# Fitting a minibinder to an acidic, partly hydrophobic surface

A surface that mixes carboxylates with hydrophobic side chains posed a chemical problem: a binder had to cover the nonpolar groups without stranding charges away from water or a partner. The target was a GntR family transcriptional regulator from Ilumatobacter, and the binder had 74 residues. Structures and binding outcomes alike were computed, with no affinity measurements behind them.

Target sequence: MTRPDSPIHGIRSIWRKAAETGATLPSVDALAEELGLSRIAIREALIQMEADGLVRRHHGSGTFANPAALEMPVRLDEQMDFVDRLEAVGFEASVEVIEAFVAPIGELDGRTRLDVDAPTRALRTTKRWWADGVVAVVATDTVPLGRGCDEAAVLGAVDEPVIELAATYGACRADWMCTWPSAVELTAETAALLEYEVGRASLRTEQLGIGRLGTTAFYAVEYHRPDLVDYGMIRTIYS

Starting binder: MEPSLRVEIYAPRKGGKDPELVATIQGDDVELAKALAKEILKRVPEVEEVRVVFTSPDGEPRIHLKRKRRRKRR

Predicted complex (target, then binder):
Amino acid sequence: MTRPDSPIHGIRSIWRKAAETGATLPSVDALAEELGLSRIAIREALIQMEADGLVRRHHGSGTFANPAALEMPVRLDEQMDFVDRLEAVGFEASVEVIEAFVAPIGELDGRTRLDVDAPTRALRTTKRWWADGVVAVVATDTVPLGRGCDEAAVLGAVDEPVIELAATYGACRADWMCTWPSAVELTAETAALLEYEVGRASLRTEQLGIGRLGTTAFYAVEYHRPDLVDYGMIRTIYS
Amino acid sequence: MEPSLRVEIYAPRKGGKDPELVATIQGDDVELAKALAKEILKRVPEVEEVRVVFTSPDGEPRIHLKRKRRRKRR
């Protein structure tokens, strides 16, 4: 059950009205007064909303709502569990692990962008996300494991997002994720995994998690079912 | 050691967050084990999660399926 006392929930209603009309948001003081929250809580919420591309703060001119974000599709640039992203846009979603094991990275099939030595043990998973009873996404992930990793523990947790698996069990945590999208035709193998037609166009993404020292923390390849999910990104334009 | 393929069946744990293993079914065919696991999850409402796991002779486990019952938000 949703509690109405979250600062972001309180600001969200006002933000929706502003986005629909092109108006600026009320001042920090006005929001604090209207919502019964401290100015610090309002400021922290607005910082987070600006980082998410929902508002833009302009010194001396106020805070402007991004009107395109009201019905934003599933975002490729959002750090959120894919189940949660699908549910946020109205799907009934779940995750299914269809393969998971640990092996030396040099024994794994398929190219990765990981810069680790061949004997390094890595978790390989293949997962499917379901949306309203159909397969929406299939992903194959590779996570180099930390030295002395408890491999039984990692296999017990494989349905967690790859970012969390890398943070908890990986050789390093990622601070950035690079994504390379491309359009591909589904092969017999990828079509079977998506339970869809061979040869149809699919969004394919490669994702590489990078730590602060330039270490490579995880690599993921995703195939997305055509004509099911609208994907997008928000890029704030500065002047 | 001897390889094993199994369907692991999990139910909700009273008072806890993590489900508990309540049954294991040995098998010798991955696709049949996956089909059985899916049917158990579909037809037995007390089951929260199923897994199909193979353990090789050298003790290396491989998961061929892990699926949970869908959660409804309240």
């Amino acid at each position: 059950m949703t509690r109405p006392d979250s600062p972001i929930h309180g600001i969200r209603s006002i933000w929706r009205k502003a986005a629909e009309t092109g108006a600026t948001l009320p001042s920090v003081d006005a929001l604090a007064e209207e919502l019964g929250l401290s100015r610090i809580a309002i400021r922290e919420a607005l910082i987070q909303m600006e980082a998410d591309g929902l508002v833009r703060r302009h010194h001396g001119s106020g805070t402007f709502a991004n009107p395109a974000a009201l019905e934003m599709p599933v975002r490729l640039d959002e750090q959120m569990d894919f189940v949660d992203r699908l549910e946020a846009v109205g799907f009934e979603a779940s995750v299914e692990v269809i393969e998971a094991f640990v092996a030396p990275i040099g024994e794994l099939d398929g190219r990765t962008r990981l810069d680790v030595d061949a004997p390094t043990r890595a978790l390989r998973t293949t997962k499917r996300w379901w949306a309203d009873g159909v397969v929406a996404v299939v992903a194959t992930d590779t996570v180099p494991l930390g030295r002395g990793c408890d491999e039984a523990a990692v296999l017990g947790a494989v349905d967690e997002p790859v970012i969390e698996l890398a943070a908890t069990y990986g050789a390093c945590r990622a601070d950035w994720m690079c994504t390379w999208p491309s359009a591909v035709e589904l092969t017999a193998e990828t079509a079977a995994l998506l339970e869809y037609e061979v040869g149809r166009a699919s969004l394919r993404t490669e994702q590489l998690g990078i730590g602060r020292l330039g270490t490579t923390a995880f690599y993921a390849v995703e195939y997305h079912r055509p004509d099911l999910v609208d994907y997008g990104m928000i890029r704030t334009i500065y002047s | 050691m001897e390889p094993s393929l199994r369907v692991e069946i999990y139910a909700p744990r009273k008072g806890g967050k993590d489900p508990e293993l309540v049954a294991t079914i040995q098998g010798d065919d991955v696709e049949l084990a996956k089909a059985l696991a899916k049917e158990i999850l579909k037809r037995v409402p007390e089951v929260e999660e199923v897994r199909v796991v193979f353990t090789s002779p050298d003790g290396e486990p491989r998961i061929h399926l892990k699926r949970k019952r869908r959660r409804k938000r309240r």

The binder's fourth strand paired with a target strand, through backbone hydrogen bonds from binder Ile63 and Lys66 to target Ala100 and Val97. A basic tail followed it. Every swap was made in the binder, and each variant was built on and compared with the best design so far, initially this one.

## The fourth strand and its tail

The P61W+L65Y+R67M variant was predicted to lose much of its affinity. Binder Pro61 had rested on the target's Leu155, while Leu65 and Arg67 lay against the target's Glu96, the arginine forming a salt bridge. The variant had no reliable docked position, so no single swap could be blamed.

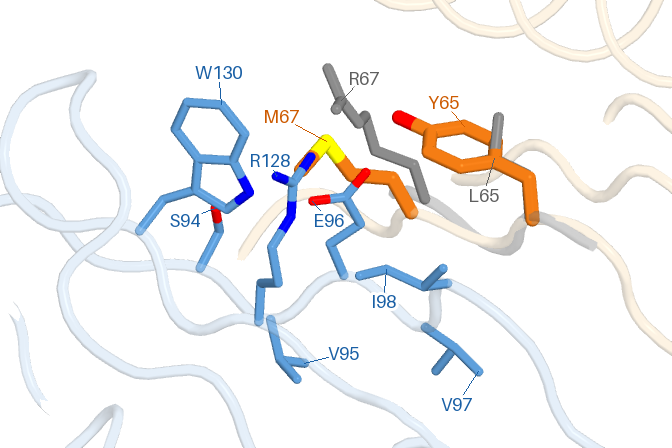
R67M and L65Y near target Glu96 and Arg128, with old side chains gray, new ones orange and target residues blue. Each close-up shows one of several predicted models, with close polar atoms joined by dashes; the description keeps to bonds found in a majority of the models.

The L65Y+R70Y variant showed greatly reduced binding in the model. It put a bulky ring beside the target's Glu96 and removed the tail's salt bridge from Arg70 to target Glu92. Either might have mattered, but the new contacts could not be placed.

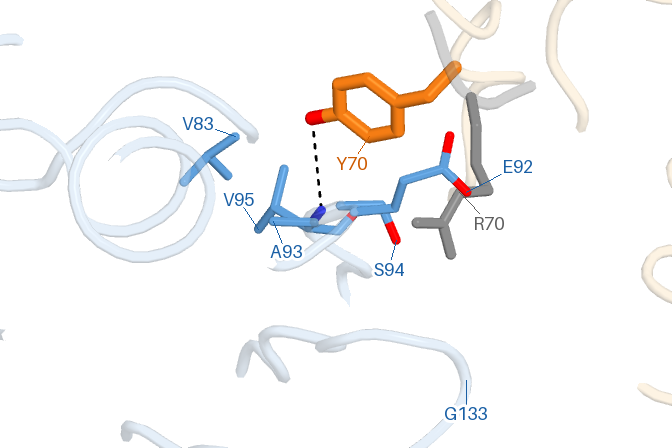
R70Y with target Glu92, Ala93 and Ser94.

For R70K+R73Y+R74M, predicted binding moved sharply downward. Binder Arg70 and Arg73 had paired with target Glu92 and Glu87, whereas Arg74 had no lasting partner. The tail became less positive, a possible handicap near these acids, and no dependable complex emerged.

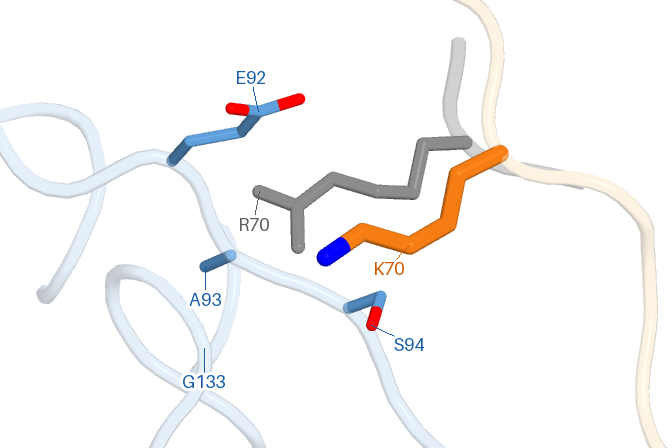
R70K beside target Glu92 and Ala93.

## Charge and packing along the strand

The modelled affinity conferred by K38P+R62M+R67W trailed far behind that of the starting design. Binder Arg62 had bridged to target Glu99 and leaned on Phe101, and methionine could supply only the nonpolar part. The Arg67 bridge also became impossible, and proline at 38 may have disturbed the binder's first helix. The docking was too uncertain to separate these effects.

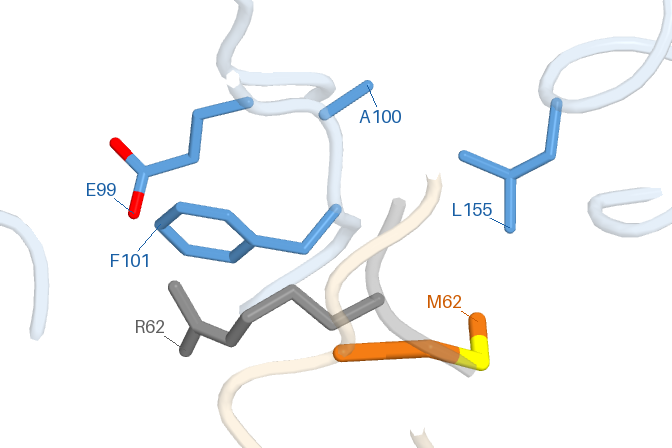
R62M, overlaid on the earlier design's pose, near target Glu99 and Phe101.

The model suggested that R51L+R62E+R67K left affinity far lower than before, with no settled binding arrangement. Binder Arg51 had only grazed target Gly156, and lysine preserved the charge at 67. Glutamate at 62, however, would have faced the target's Glu99, making repulsion a plausible cause.

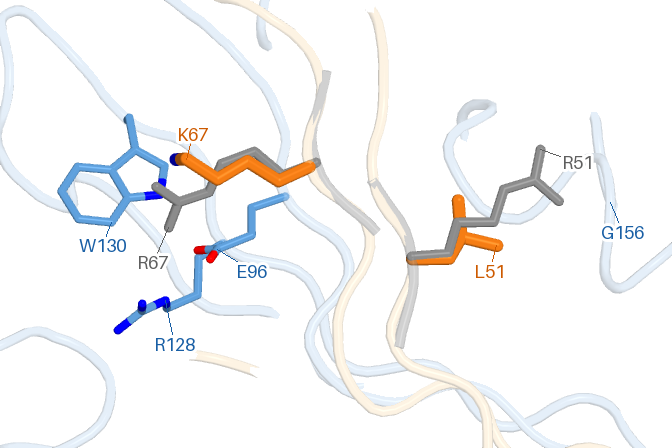
R67K and R51L, overlaid on the earlier design's pose, with target Glu96, Arg128 and Gly156.

The P61W+R67M variant was predicted to lose affinity heavily. It repeated the first variant with Leu65 restored, so tyrosine at 65 could not have been the whole explanation there. What replaced the old contacts with target Leu155 and Glu96 remained unresolved.

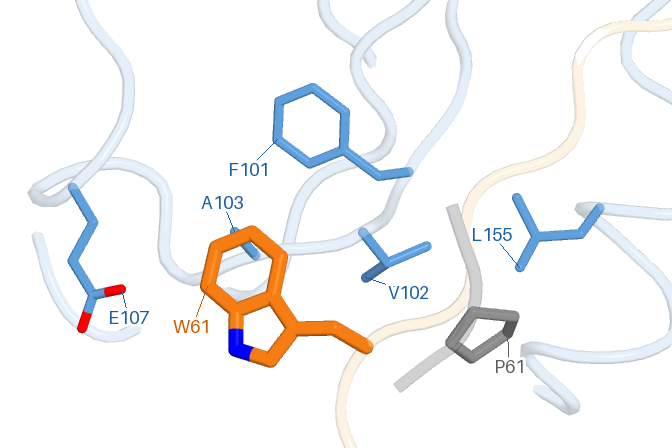
P61W, overlaid on the earlier design's pose, near target Phe101, Val102 and Leu155.

The P61I+I63R+K66H variant showed much weaker computed binding and no credible placement. Besides changing Pro61, it put a charge where binder Ile63 had packed against target Ala100 and Leu155. Histidine, short and mostly neutral, was also unlikely to reproduce the salt bridge from binder Lys66 to target Asp159.

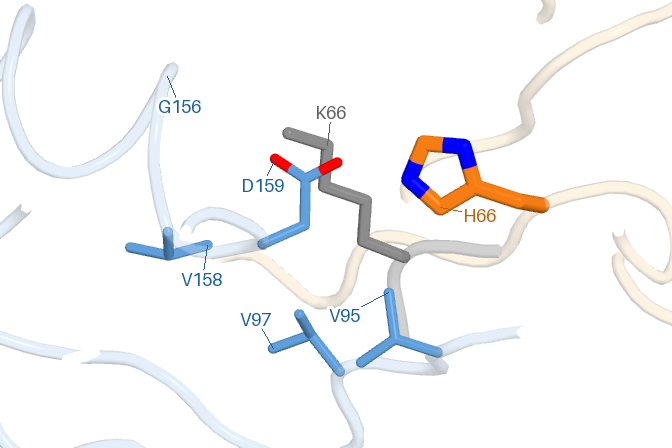
K66H, overlaid on the earlier design's pose, among target Val97, Gly156 and Asp159.

With E60S+I63V+L65D, the predicted direction of binding was steeply downward. Serine could not keep binder Glu60's salt bridge to target Arg121, valine offered less packing surface, and aspartate brought negative charge toward target Glu96. All were possible costs, though no firm pose confirmed them. The starting design still stood.

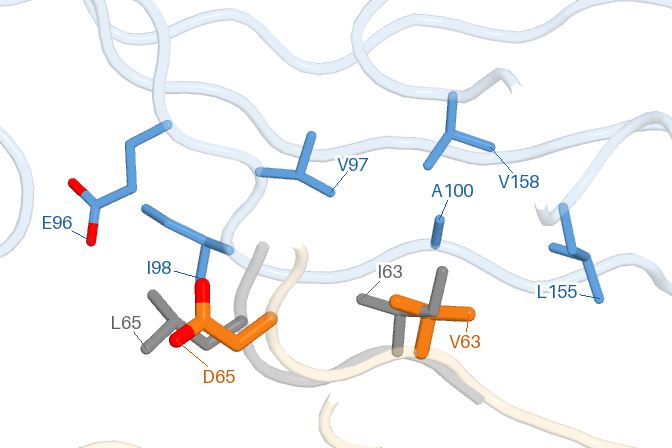
I63V and L65D with target Glu96, Ala100 and Leu155.

## Where the strand meets the tail

The predicted affinity conferred by R67M+R69K+R70Y exceeded that of the starting design, and this became the best design so far. Binder Arg67 had paired with target Glu96 but also sat near the like-charged Arg128. Met67 kept the packing on Glu96 without that repulsion, and binder Lys38 took over the salt bridge. Tyr70 gave up the bridge to target Glu92 and merely brushed Ala93, while position 69 made no steady contact before or after.

Relief of charge crowding may have helped, but R67M and R70Y had each appeared in poorer variants. The gain belonged to the combination, and all three swaps were carried forward.

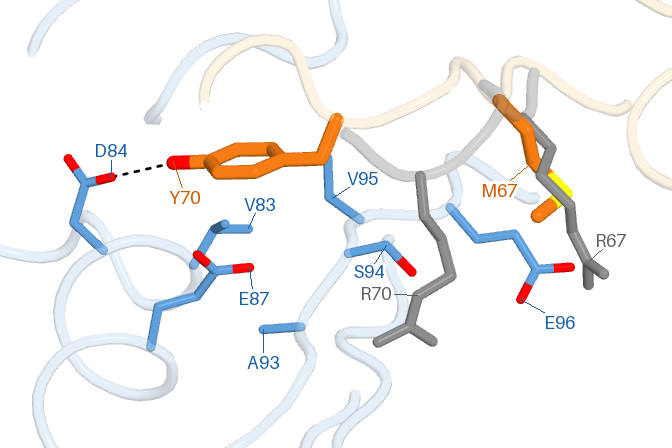
R70Y and R67M near target Ala93, Ser94 and Glu96.

The model suggested that E60Y+L65I left affinity far below this new level, and it found no convincing complex. The salt bridge from binder Glu60 to target Arg121 was again forfeited. Isoleucine kept position 65 hydrophobic, but its earlier branching may have fitted less well against target Glu96.

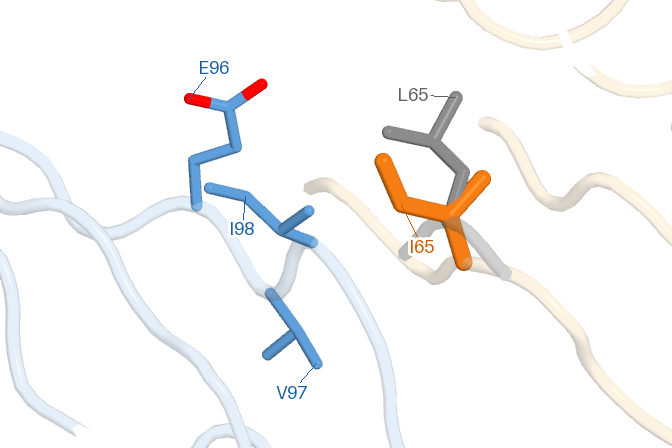
L65I beside target Glu96, Val97 and Ile98.

## Around the two ends of the strand

The P61W+L65Y variant was predicted to suffer a large loss of affinity. Large rings replaced the binder side chains that had touched target Leu155 and Glu96, and their new positions could not be established. Every variant that replaced Leu65 had fared badly, although none changed it alone.

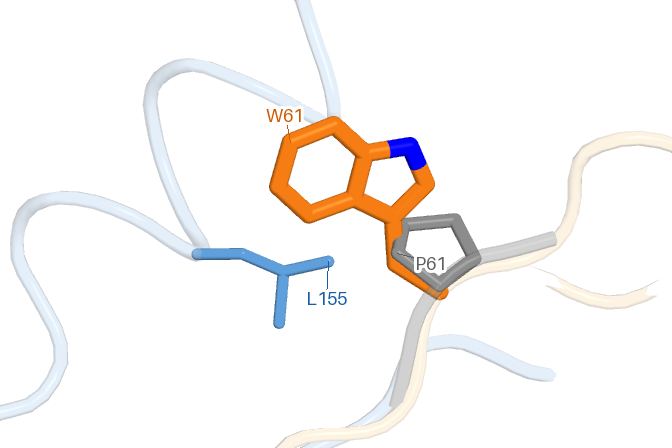
P61W next to target Leu155.

The E48K+P61W variant showed severely reduced binding in the prediction, again without a trustworthy pose. Binder Glu48, on the third strand, had made no steady target contact, and Pro61 had touched only target Leu155. These contacts did not explain the loss.

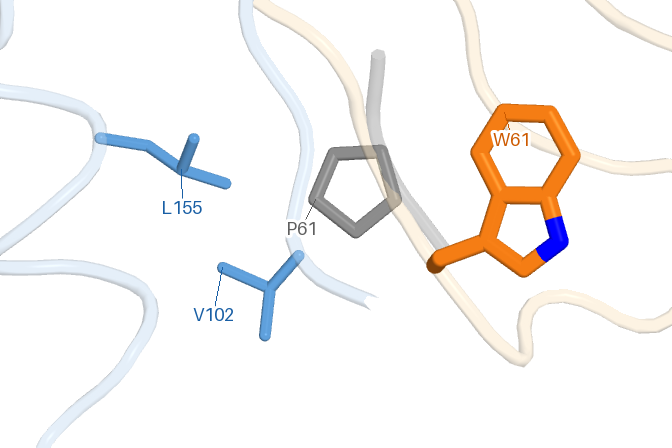
P61W, overlaid on the earlier design's pose, near target Val102 and Leu155.

For E60D+K66Y+M67K, computed binding went far downward and the docking was indeterminate. Aspartate shortened the binder's reach toward target Arg121, tyrosine removed the charge that paired with target Asp159, and lysine returned a positive charge to the vicinity of target Arg128. Any of these could have contributed.

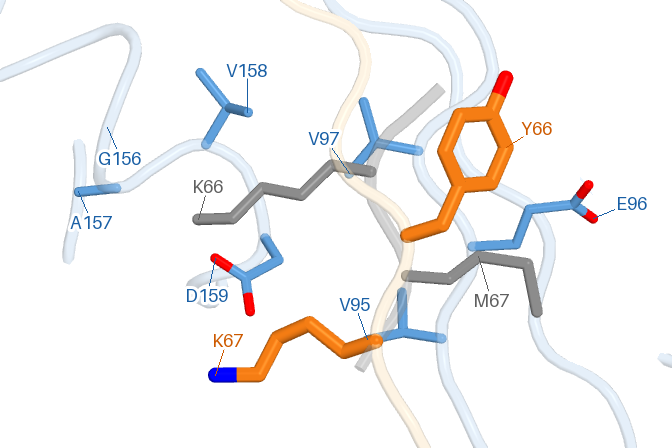
K66Y and M67K, overlaid on the earlier design's pose, with target Glu96, Val97 and Asp159.

The modelled affinity conferred by F54Y+P61W surpassed that of the best design so far, and both swaps were kept. Where proline had touched only target Leu155, Trp61 spread across Ala100, Phe101, Val102, Val154, Leu155 and Val158 and hydrogen bonded to the backbone of Glu151. The indole suited this patch, offering a broad nonpolar face and an NH donor. Binder Ile63 also reached target Val158, and binder Glu60 no longer sat close to target Glu151.

Position 54, on the third strand, had no steady target contact with either side chain. Yet tryptophan at 61 had failed in every earlier combination, so it could not take sole credit. Tyr54 may have helped indirectly, or the companion swaps may have hurt elsewhere.

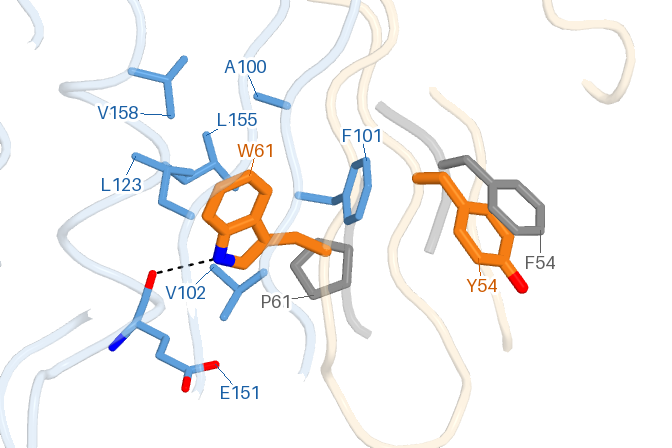
P61W and F54Y with target Phe101, Val102, Glu151, Leu155 and Val158.

The model suggested that K66H+K72G+R73K left affinity lower than before. Binder His66 retained the backbone pairing with target Val97 and the packing on Val97 and Asp159, but lost lysine's salt bridge to Asp159 and hydrogen bond to the Gly156 backbone. Binder Lys38 also left target Glu96 and Arg128, and new contacts from binder Arg51 and Val53 to target Leu155 evidently did not compensate. Positions 72 and 73 had by then lacked steady partners, and Gly72 only skimmed target Glu92, so the swap at 66 was the likeliest cause.

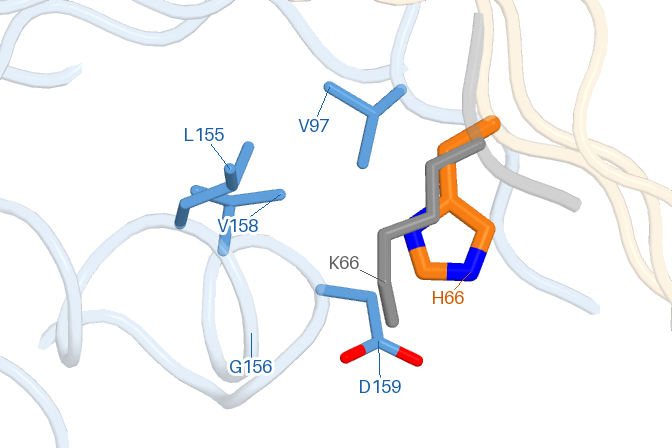
K66H among target Val97, Gly156 and Asp159.

## The assembled interface

The best design overall carried F54Y+P61W+R67M+R69K+R70Y. It was predicted to bind far better than the start, with a confidently modelled interface.

Final binder: MEPSLRVEIYAPRKGGKDPELVATIQGDDVELAKALAKEILKRVPEVEEVRVVYTSPDGEWRIHLKMKKYRKRR

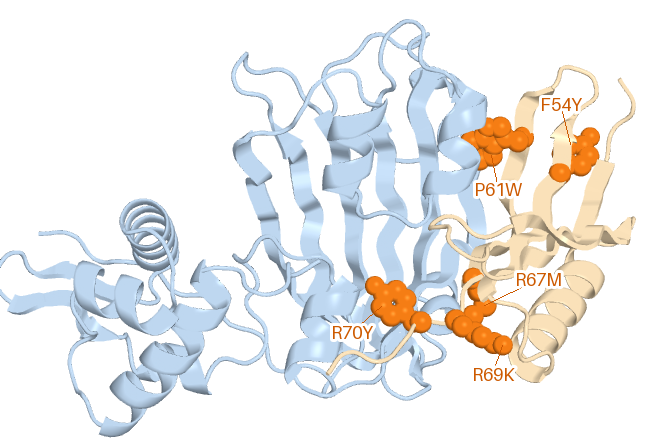
The final complex, with the target pale blue, the binder pale orange and side chains that differ from the start as orange spheres.

The predictions favored a binder strand paired with the target's Val97 and Ala100, with tryptophan at 61 and isoleucine at 63 covering the hydrophobic patch around target Leu155 and Val158. Long charged side chains met opposite charges: binder Glu60 with target Arg121, Arg62 with Glu99, Lys38 with Glu96, and both Lys66 and Lys68 with Asp159. Nonpolar Leu65 and Met67 packed on target Glu96, and binder Tyr70 rested on target Ser94.

The predictions argued against acids at 62 or 65, a charge at 63, rings at 65 or 66, and loss of Glu60. No swap was tested alone, so these preferences were inferences from combinations. Even the favored Trp61 and Met67 fared well only in particular company, the former only alongside Tyr54.